# Design review: a minibinder for a Hahella DUF5063 protein

The starting design is a 70-residue minibinder that rests its first and third helices against an aspartate-rich face of its target, a DUF5063 domain-containing protein from Hahella. All structures and outcomes here come from computation, and no binding has been measured.

Target sequence, possibly a single domain: MKTIEPSSEQTQRFVELAREYCQWSEARPGSAEEEMATAARLLAKLYATILELPFEPAGTDLEFETMTHDAWQKIYQRFGSMPFTQYRDIDDPFDMQSASVNAGDIADDLADIYRDMKDGLSLWDHNHTREAVCYWEESFRIHWGQHAIDALKALHWRRHNC

Starting binder: MRLLLLHLRRLPEKYPEEGMEIEIEEEYVRVRVRDVEFRVYYDGRVAASNAERLKRLGRFGKELRYIARR

Here is the predicted structure of the unmutated complex.
């Protein structure tokens, strides 16, 4: 049989990207320009690839070790390597009546995405592969997806208008 | 695992100054922050008397609403 299931290939690609993202997050930072370029590339690839994964509901609740806040804080501090911290952020882009603007935080975005990637890899590496995919897909919808797109907008502007 | 509860429980650790409290009930999670109280049901529904107050909580409020969106 020569046909490869697209979901199988895309799942393995996402796992590889999640590992690359976590390894980059854990590594000593490069220059500010290198960090912005790497963040933009990896976030774009993670976002595109997650959209191609098949979604199937988790069959069981599985208890597993998740990242501690202290581990998250370490990565948050590591992303001080970015040449900016805050950017202007809006809440609901369809609320045309609101003048409200929040401050986004690039290090927060990157650390939160790291946490979700790492926690899913914990499931994957203990052979809970279906649960890992479900974790990443649901967390994309309710958590890291917004962080990724907010960060990409800020990174794109900073890299191409400054 | 209950991913909604996992993400809700991480917010007090990340924003301890906000004073967020969570109580787990059978059909929903009750959340209190400042003078706002609301329920987040496991299907994603949110029941609150004045959800617009959450807009004034900045980044924290955005993350909370995002987790709880329908």
């Amino acid at each position: 049989m020569k046909t490869i299931e697209p979901s199988s290939e895309q799942t393995q690609r996402f796992v590889e990207l999640a590992r690359e993202y976590c390894q980059w997050s854990e590594a000593r930072p490069g220059s500010a320009e290198e960090e912005m370029a790497t963040a933009a590339r990896l976030l774009a690839k993670l976002y595109a690839t997650i959209l191609e994964l098949p979604f199937e509901p988790a069959g069981t609740d599985l208890e597993f070790e998740t990242m501690t806040h202290d581990a998250w804080q370490k990565i948050y501090q590591r992303f001080g390597s970015m040449p900016f911290t805050q950017y202007r952020d809006i809440d609901d882009p369809f609320d045309m009546q609101s003048a409200s603007v929040n401050a986004g935080d690039i290090a927060d975005d990157l650390a939160d995405i790291y946490r979700d990637m790492k926690d899913g890899l914990s499931l994957w590496d203990h052979n809970h592969t279906r649960e890992a995919v479900c974790y990443w897909e649901e967390s994309f919808r309710i958590h890291w997806g917004q962080h990724a797109i907010d960060a990409l907008k800020a990174l794109h502007w900073r890299r191409h208008n400054c | 695992m209950r991913l909604l509860l996992l993400h809700l429980r991480r917010l007090p650790e990340k924003y301890p100054e906000e004073g967020m409290e969570i109580e787990i009930e059978e059909e929903y999670v009750r959340v209190r922050v400042r003078d706002v109280e609301f329920r987040v049901y496991y299907d994603g529904r949110v029941a609150a008397s004045n959800a617009e107050r959450l807009k004034r909580l900045g980044r924290f409020g955005k993350e909370l609403r995002y987790i709880a969106r329908r």

On binder helix 1, Leu3 and His7 lie along the target's Tyr135 to His143 stretch, while Arg10 and Lys14 pair with aspartates. On helix 3, Arg59, Lys62 and Arg65 form further salt bridges, and Tyr66 rests against target Arg141, Ile142, His143 and Gln146.

Each step edits the best design so far, called the parent sequence. Edited positions always belong to the binder.

## 1. Gly58Gln

Gly58, in a loop, only grazes target Asn102. Set against the parent sequence, the Gly58Gln variant is predicted to bind more weakly.

No reliable placement on the target emerges. The loop may need glycine's small size or backbone freedom.

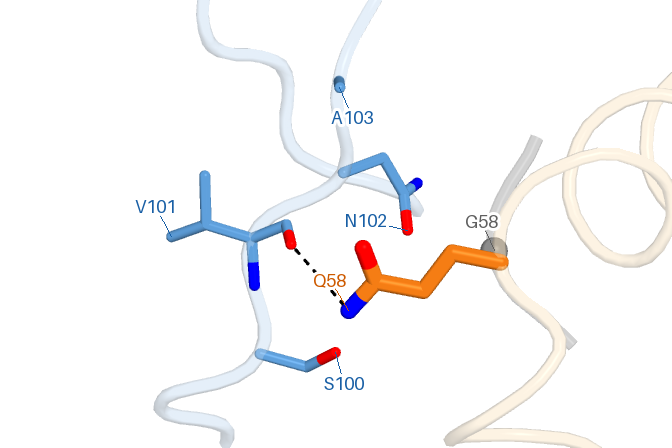
Gly58Gln near target Ser100 to Ala103, with the old side chain gray, the new one orange and target residues blue. Throughout, dashed lines are the polar contacts of just the one model drawn; the discussion ignores those that don't recur across predictions.

## 2. Glu13Lys/Arg59Phe

Glu13 touches target His69, with a backbone hydrogen bond. Arg59 pairs with target Asp108 and Asp109 and hydrogen-bonds to His147. Here the edits lower predicted binding.

The binder's position becomes uncertain. Phenylalanine cannot replace those salt bridges, a plausible cause, though Glu13Lys may contribute.

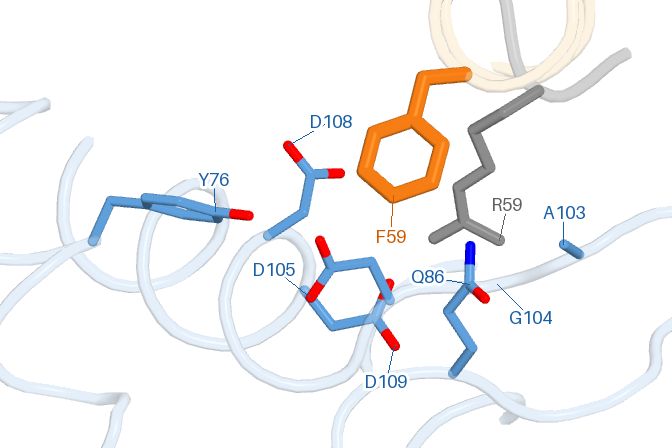
Arg59Phe among target Tyr76, Asp105, Asp108 and Asp109.

## 3. Lys62Leu/Glu63Asp

Lys62 bridges target Asp89 and Asp150, bonds to the Ile90 backbone and touches Gln146. Glu63 sits near the like charges of target Asp108 and Asp112. The predicted binding outlook for this pair is negative.

Again the complex cannot be placed with confidence. Leucine offers the aspartates no polar partner, but either edit could be responsible.

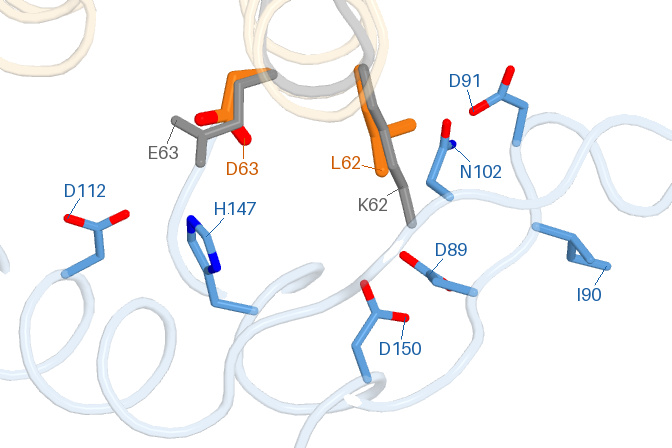
Lys62Leu/Glu63Asp beside target Asp89, Asp112, His147 and Asp150.

## 4. Leu3Val/Tyr66Trp

Leu3 lies against target Tyr135 and Glu138. Tyr66 bonds to the target's Arg141 backbone and contacts that residue, Ile142, His143 and Gln146. Together, the edits yield a binder predicted to be tighter, and both carry forward.

Val3 keeps its predecessor's neighbors and adds target Ser139. Trp66 gives up the hydrogen bond and settles against target Gln146 and His147, while binder Leu6 gains target Phe64. A better fit at either edited site could explain the gain.

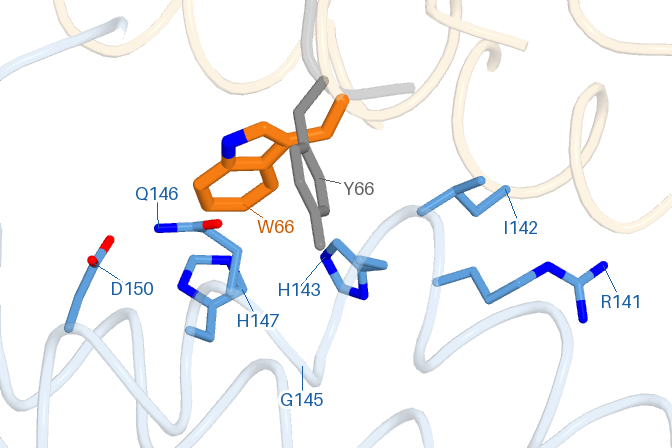
Tyr66Trp with target Arg141, Ile142, Gln146 and His147.

## 5. Met1Val/Glu63Asn

Met1 makes a backbone hydrogen bond with target Thr60 and nestles against Phe64, Glu131 and Tyr135. Glu63 still faces like charges. After these edits, the binder is expected to hold the target more loosely than the parent sequence does.

Val1 has no lasting contact, Asn63 just brushes target His147, and binder Leu6 loses target Phe64. The lost packing may matter, and removing the acid brings no evident compensation.

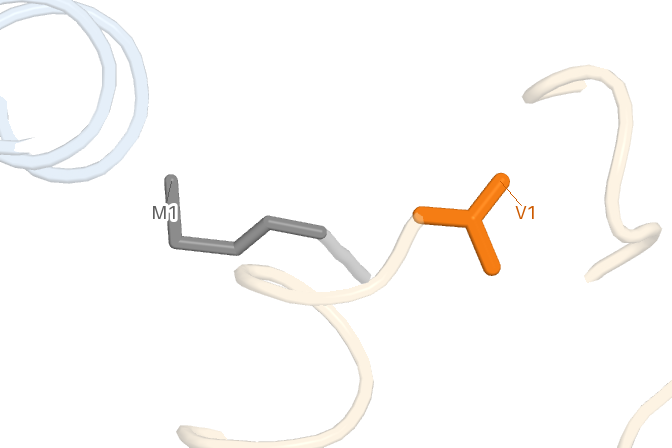
Met1Val, with the old binder laid onto the new pose and no target residue close enough to draw.

## 6. Pro12Ala

Pro12, in helix 1, makes no consistent contact with the target. Compared with the parent sequence, the Pro12Ala variant is predicted to bind more tightly, and the edit is kept.

Ala12 also stays clear of the target. However, binder Arg2 now reaches target Asp61 and forms a salt bridge with target Glu63, while Leu6 leaves target Phe64. Alanine restores a backbone hydrogen-bond donor, so a more regular helix may explain this indirect benefit.

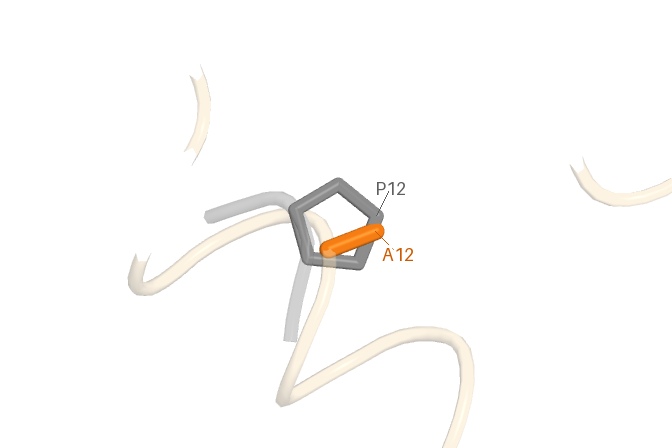
Pro12Ala, with no target residue near enough to draw.

## 7. Arg10Trp/Arg65His

Arg10 pairs with target Asp119 and lies against Arg115 despite their shared charge. Arg65 pairs with target Asp91. Here the edits reduce computed binding.

Trp10 contacts target His69, Trp72 and Arg115, while His65 scarcely reaches Asp91. Binder Arg2 also loses its salt bridge. The added aromatic packing apparently fails to repay the lost charge pairs.

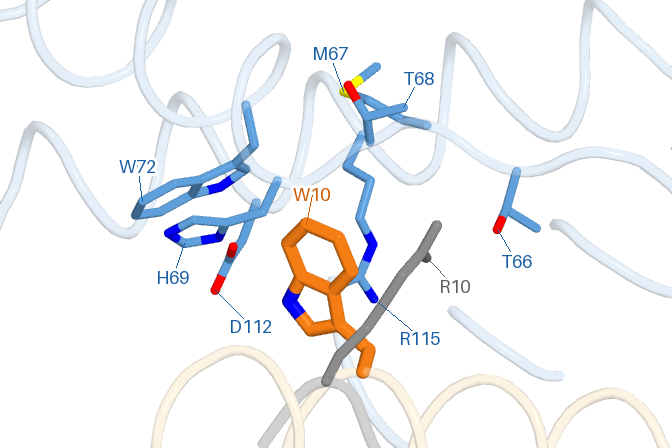
Arg10Trp near target His69, Trp72 and Arg115.

## 8. Lys14Glu/Lys62Val

Lys14 bridges target Asp108 and Asp112. Lys62 holds target Asp89, Asp150 and the Ile90 backbone, and touches Asp91. The modelled outlook for binding is unfavorable.

Glu14 puts an acid beside two acids, and Val62 retains only the Asp91 contact. Both edits sacrifice charge complementarity, so either could account for the decline.

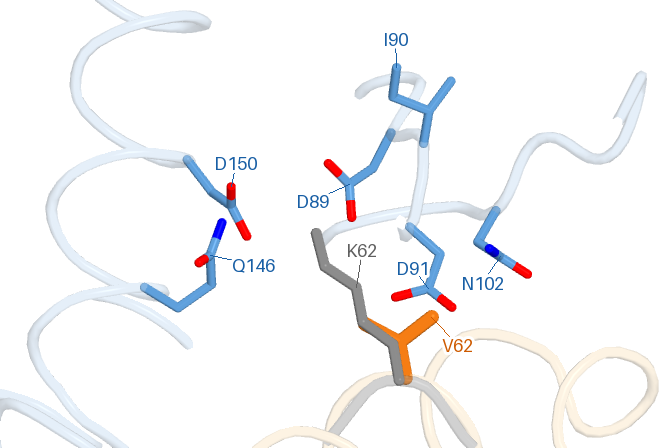
Lys62Val beside target Asp89, Asp91 and Asp150.

## 9. Leu4Tyr/Arg70Glu

Leu4 lightly touches target Ile142, and the terminal Arg70 lies near the like charge of target Arg141. These edits yield a predicted binder roughly equivalent to the parent sequence, which stays in place.

Tyr4 hydrogen-bonds to Arg141 and leans on Ile142, as binder Trp66 now does too. Glu70 finds no stable partner. The contacts look improved and do not explain the flat result.

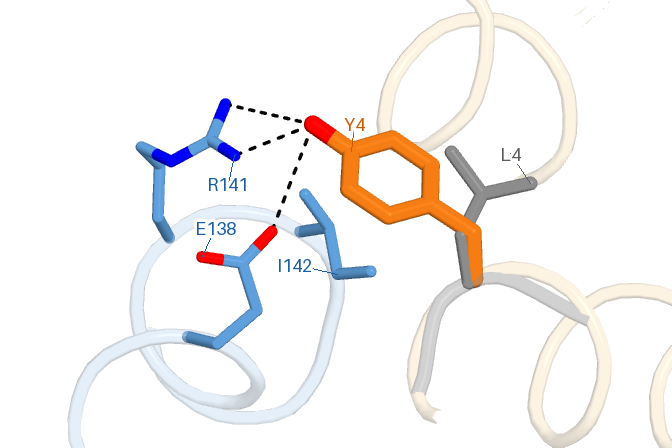
Leu4Tyr with target Glu138, Arg141 and Ile142.

## 10. Lys62Arg/Trp66Tyr

Lys62 links target Asp89, Asp150 and the Ile90 backbone, while Trp66 rests on target Gln146 and His147. After the edits, the binder's predicted grip is looser than that of the parent sequence.

Arg62 keeps both salt bridges but loses the backbone bond, and Tyr66 touches only Gln146. Preserving charge is not enough in this pairing, perhaps because arginine's broader tip fits differently.

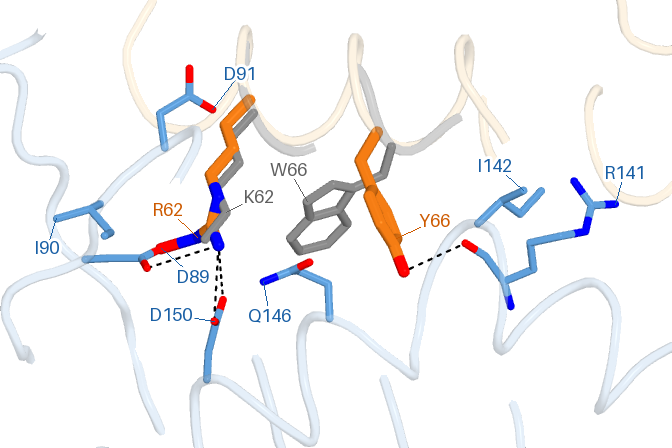
Lys62Arg/Trp66Tyr with target Asp89, Ile90, Gln146 and Asp150.

## 11. Arg2Leu/Arg10Ser

Arg2 lies along target Asp61, Leu62 and Glu63, pairing with the last. Arg10 pairs with target Asp119 and touches Arg115. This variant is computed to bind more weakly than the parent sequence.

Leu2 keeps only Leu62, and Ser10 hardly reaches Arg115. As in step 7, losing the Asp119 bridge accompanies a decline, although neither step isolates it.

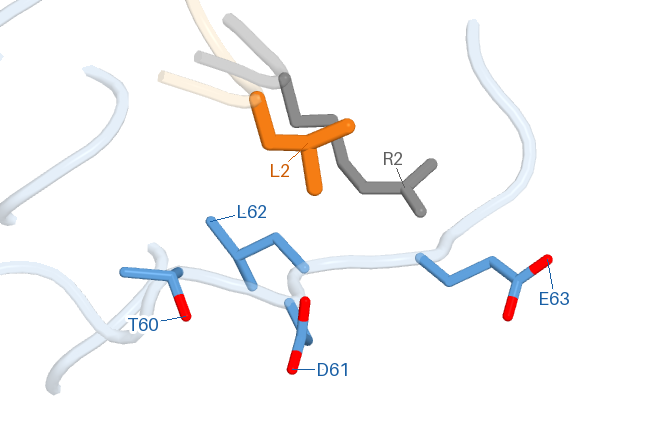
Arg2Leu along target Thr60 to Glu63.

## 12. Lys55Glu/Trp66Tyr

Lys55, in helix 2, pairs with target Asp95, and Trp66 contacts target Gln146 and His147. Here the edits keep predicted binding about steady, and neither is adopted.

Glu55 faces Asp95 with a like charge but hydrogen-bonds to target Ser98 and touches Ser100. Tyr66 regains its starting contacts, and binder Glu63 bonds to target His147. These gains may offset the lost bridge, and tryptophan does not appear indispensable at 66.

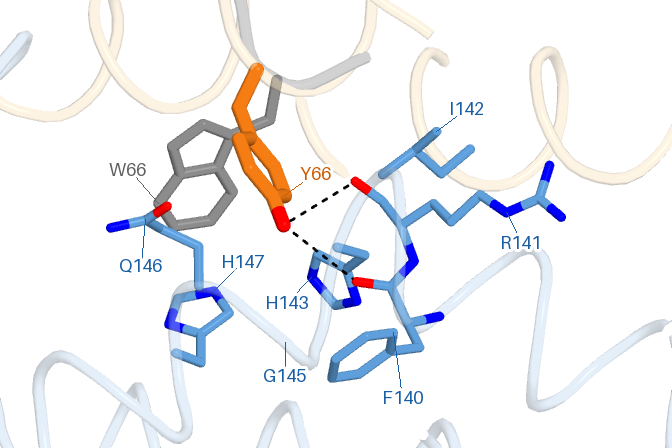
Trp66Tyr beside target Arg141, Ile142, His143 and Gln146.

## 13. His7Arg/Glu63Met

His7 hydrogen-bonds to target Ser139 and fits against Ile142 and His143. Glu63 remains near target Asp108 and Asp112. The predicted outlook for binding is strongly negative.

Arg7 keeps those contacts and adds bonds to target Asp116, Tyr135 and His143, while Met63 skims His143 and His147. Elsewhere, binder Arg2 loses its salt bridge, Lys62 its backbone bond and Trp66 its His147 contact. The longer side chains may unsettle the wider interface despite the local gains.

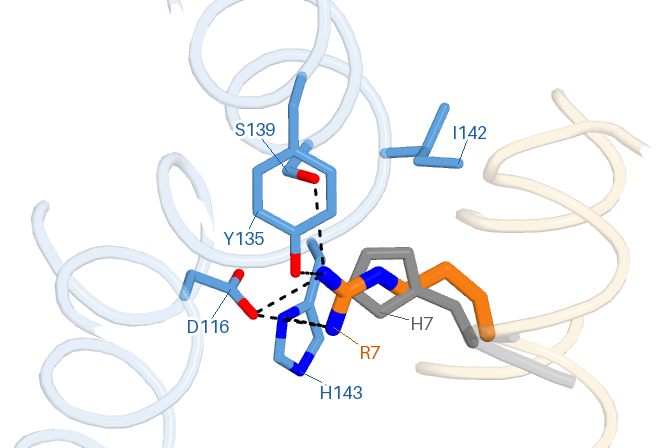
His7Arg among target Asp116, Tyr135, Ser139 and His143.

## 14. Lys62Gln/Arg70Tyr

Lys62 still bridges target Asp89 and Asp150 and bonds to the Ile90 backbone, and Arg70 sits near target Arg141. The pair yields a tighter binder in the prediction and becomes the parent sequence.

Gln62 hydrogen-bonds to target Asp89 and Asn102 and touches Asp91. Tyr70 makes no steady contact but removes a like charge, and binder Glu13 gains a salt bridge to target Arg115. Binder Arg59 now pairs with target Asp89, Asp109 and Asp150, so it may cover the acids that lysine served. The credit cannot be divided between the edits.

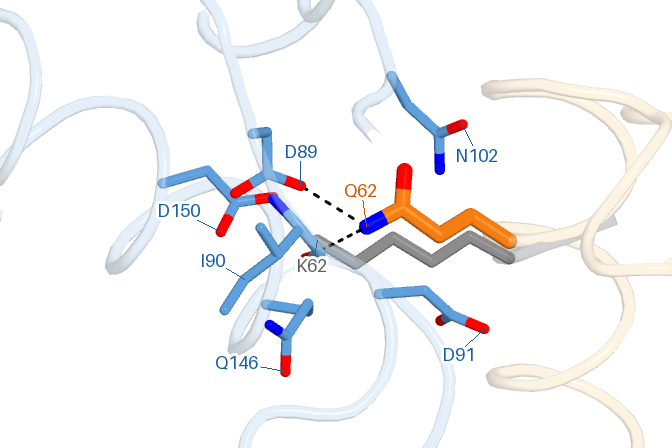
Lys62Gln with target Asp89, Asp91, Asn102 and Asp150.

## 15. Arg59Asn/Gln62Lys

Besides its salt bridges, Arg59 bonds to target Tyr87 and touches Gly104. Gln62 bonds to target Asp89 and Asn102. After these edits, the binder is modelled as holding on less firmly than the parent sequence.

Lys62 recovers Asp89 and Asp150, but Asn59 reaches only target Asn102 and the Ala103 backbone. Binder Glu13 and Lys55 lose their salt bridges. Lysine at 62 apparently cannot stand in for arginine at 59.

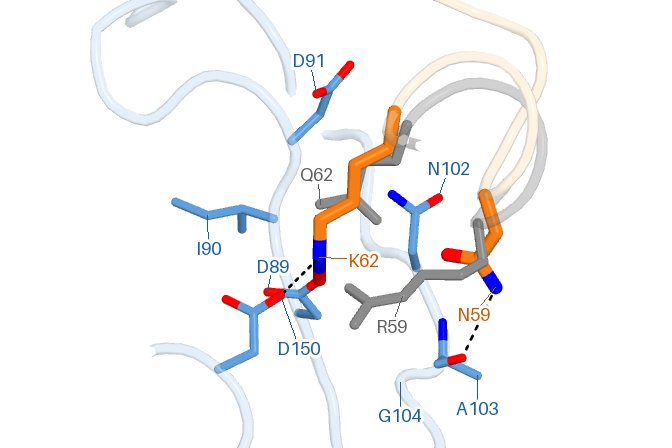
Arg59Asn/Gln62Lys near target Asp89, Asn102, Ala103 and Asp150.

## 16. Arg59Asp/Ile67Phe

Arg59 ties together target Asp89, Asp109 and Asp150, while Ile67 grazes target Ile142. Against the parent sequence, this variant is predicted to bind far more weakly.

Phe67 makes fuller contact with Ile142, but Asp59 merely brushes target Asn102 and Ala103, and binder Glu13 loses target His69 and Arg115. Reversing the charge within an acidic cluster is the likely cause, consistent with the other replacements of Arg59, although each came with a second edit.

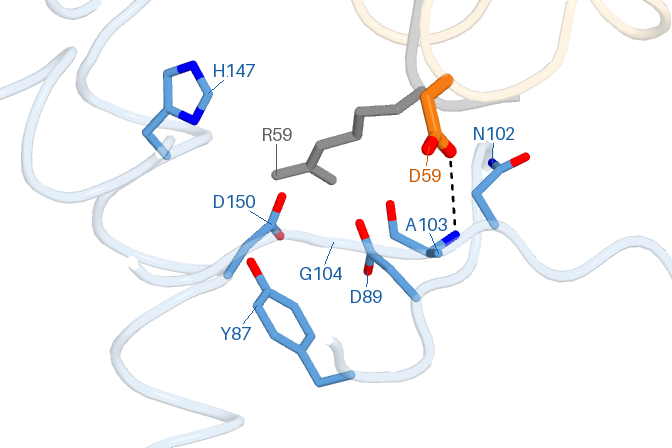
Arg59Asp near target Tyr87, Asp89, Asn102 and Asp150.

## 17. Glu63Asp

Glu63 lies close to the negative charges of target Asp108 and Asp112. Here the edit alone lowers predicted binding.

Asp63 makes slight contact with target His147, which binder Trp66 no longer touches. Glutamate may help arrange this region, or support helix 3 better than aspartate does, but the contacts do not settle why it is preferred.

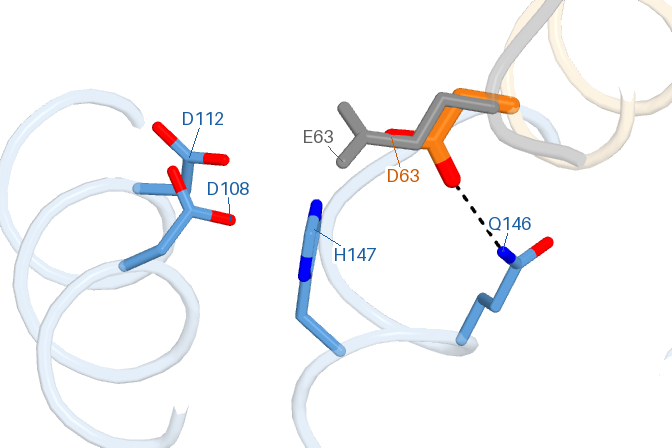
Glu63Asp with target Asp108, Asp112, Gln146 and His147.

## The resulting design

The best design comes from step 14 and carries Leu3Val/Pro12Ala/Lys62Gln/Tyr66Trp/Arg70Tyr. It is predicted to bind far better than the start, with a confidently modelled interface.

Final binder: MRVLLLHLRRLAEKYPEEGMEIEIEEEYVRVRVRDVEFRVYYDGRVAASNAERLKRLGRFGQELRWIARY

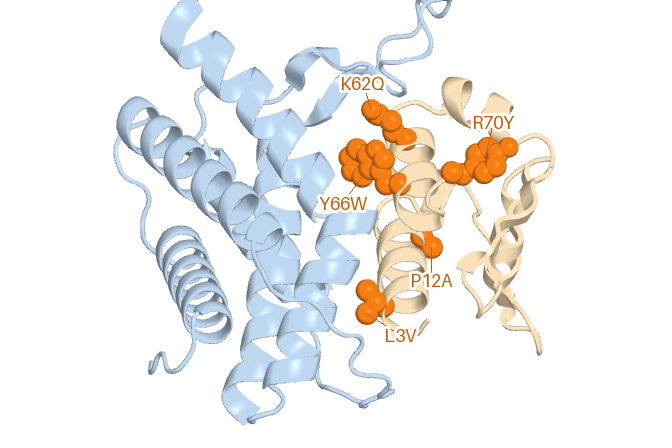
The final complex, with the target pale blue, the binder pale orange and side chains that differ from the start as orange spheres.

## What this target wants

The predictions favor positive side chains facing the target's aspartates, above all binder Arg59 at Asp89, Asp109 and Asp150. Binder Arg10, Lys14 and Arg65 serve target Asp119, Asp108/Asp112 and Asp91 respectively, though the evidence for all these positions comes from paired edits.

They also favor polar glutamine at binder position 62 alongside Arg59, an aromatic ring at 66 against target Gln146, valine at 3 against target Tyr135, and histidine at 7 by target Ser139. Away from the contact surface, alanine is preferred to proline at 12.

The predictions argue against acids at binder positions 14 and 59, aliphatic residues at 62, and glutamine in place of Gly58. Binder Glu63 is worth keeping despite its like-charged neighbors, since every variant that replaces it is predicted to bind more weakly.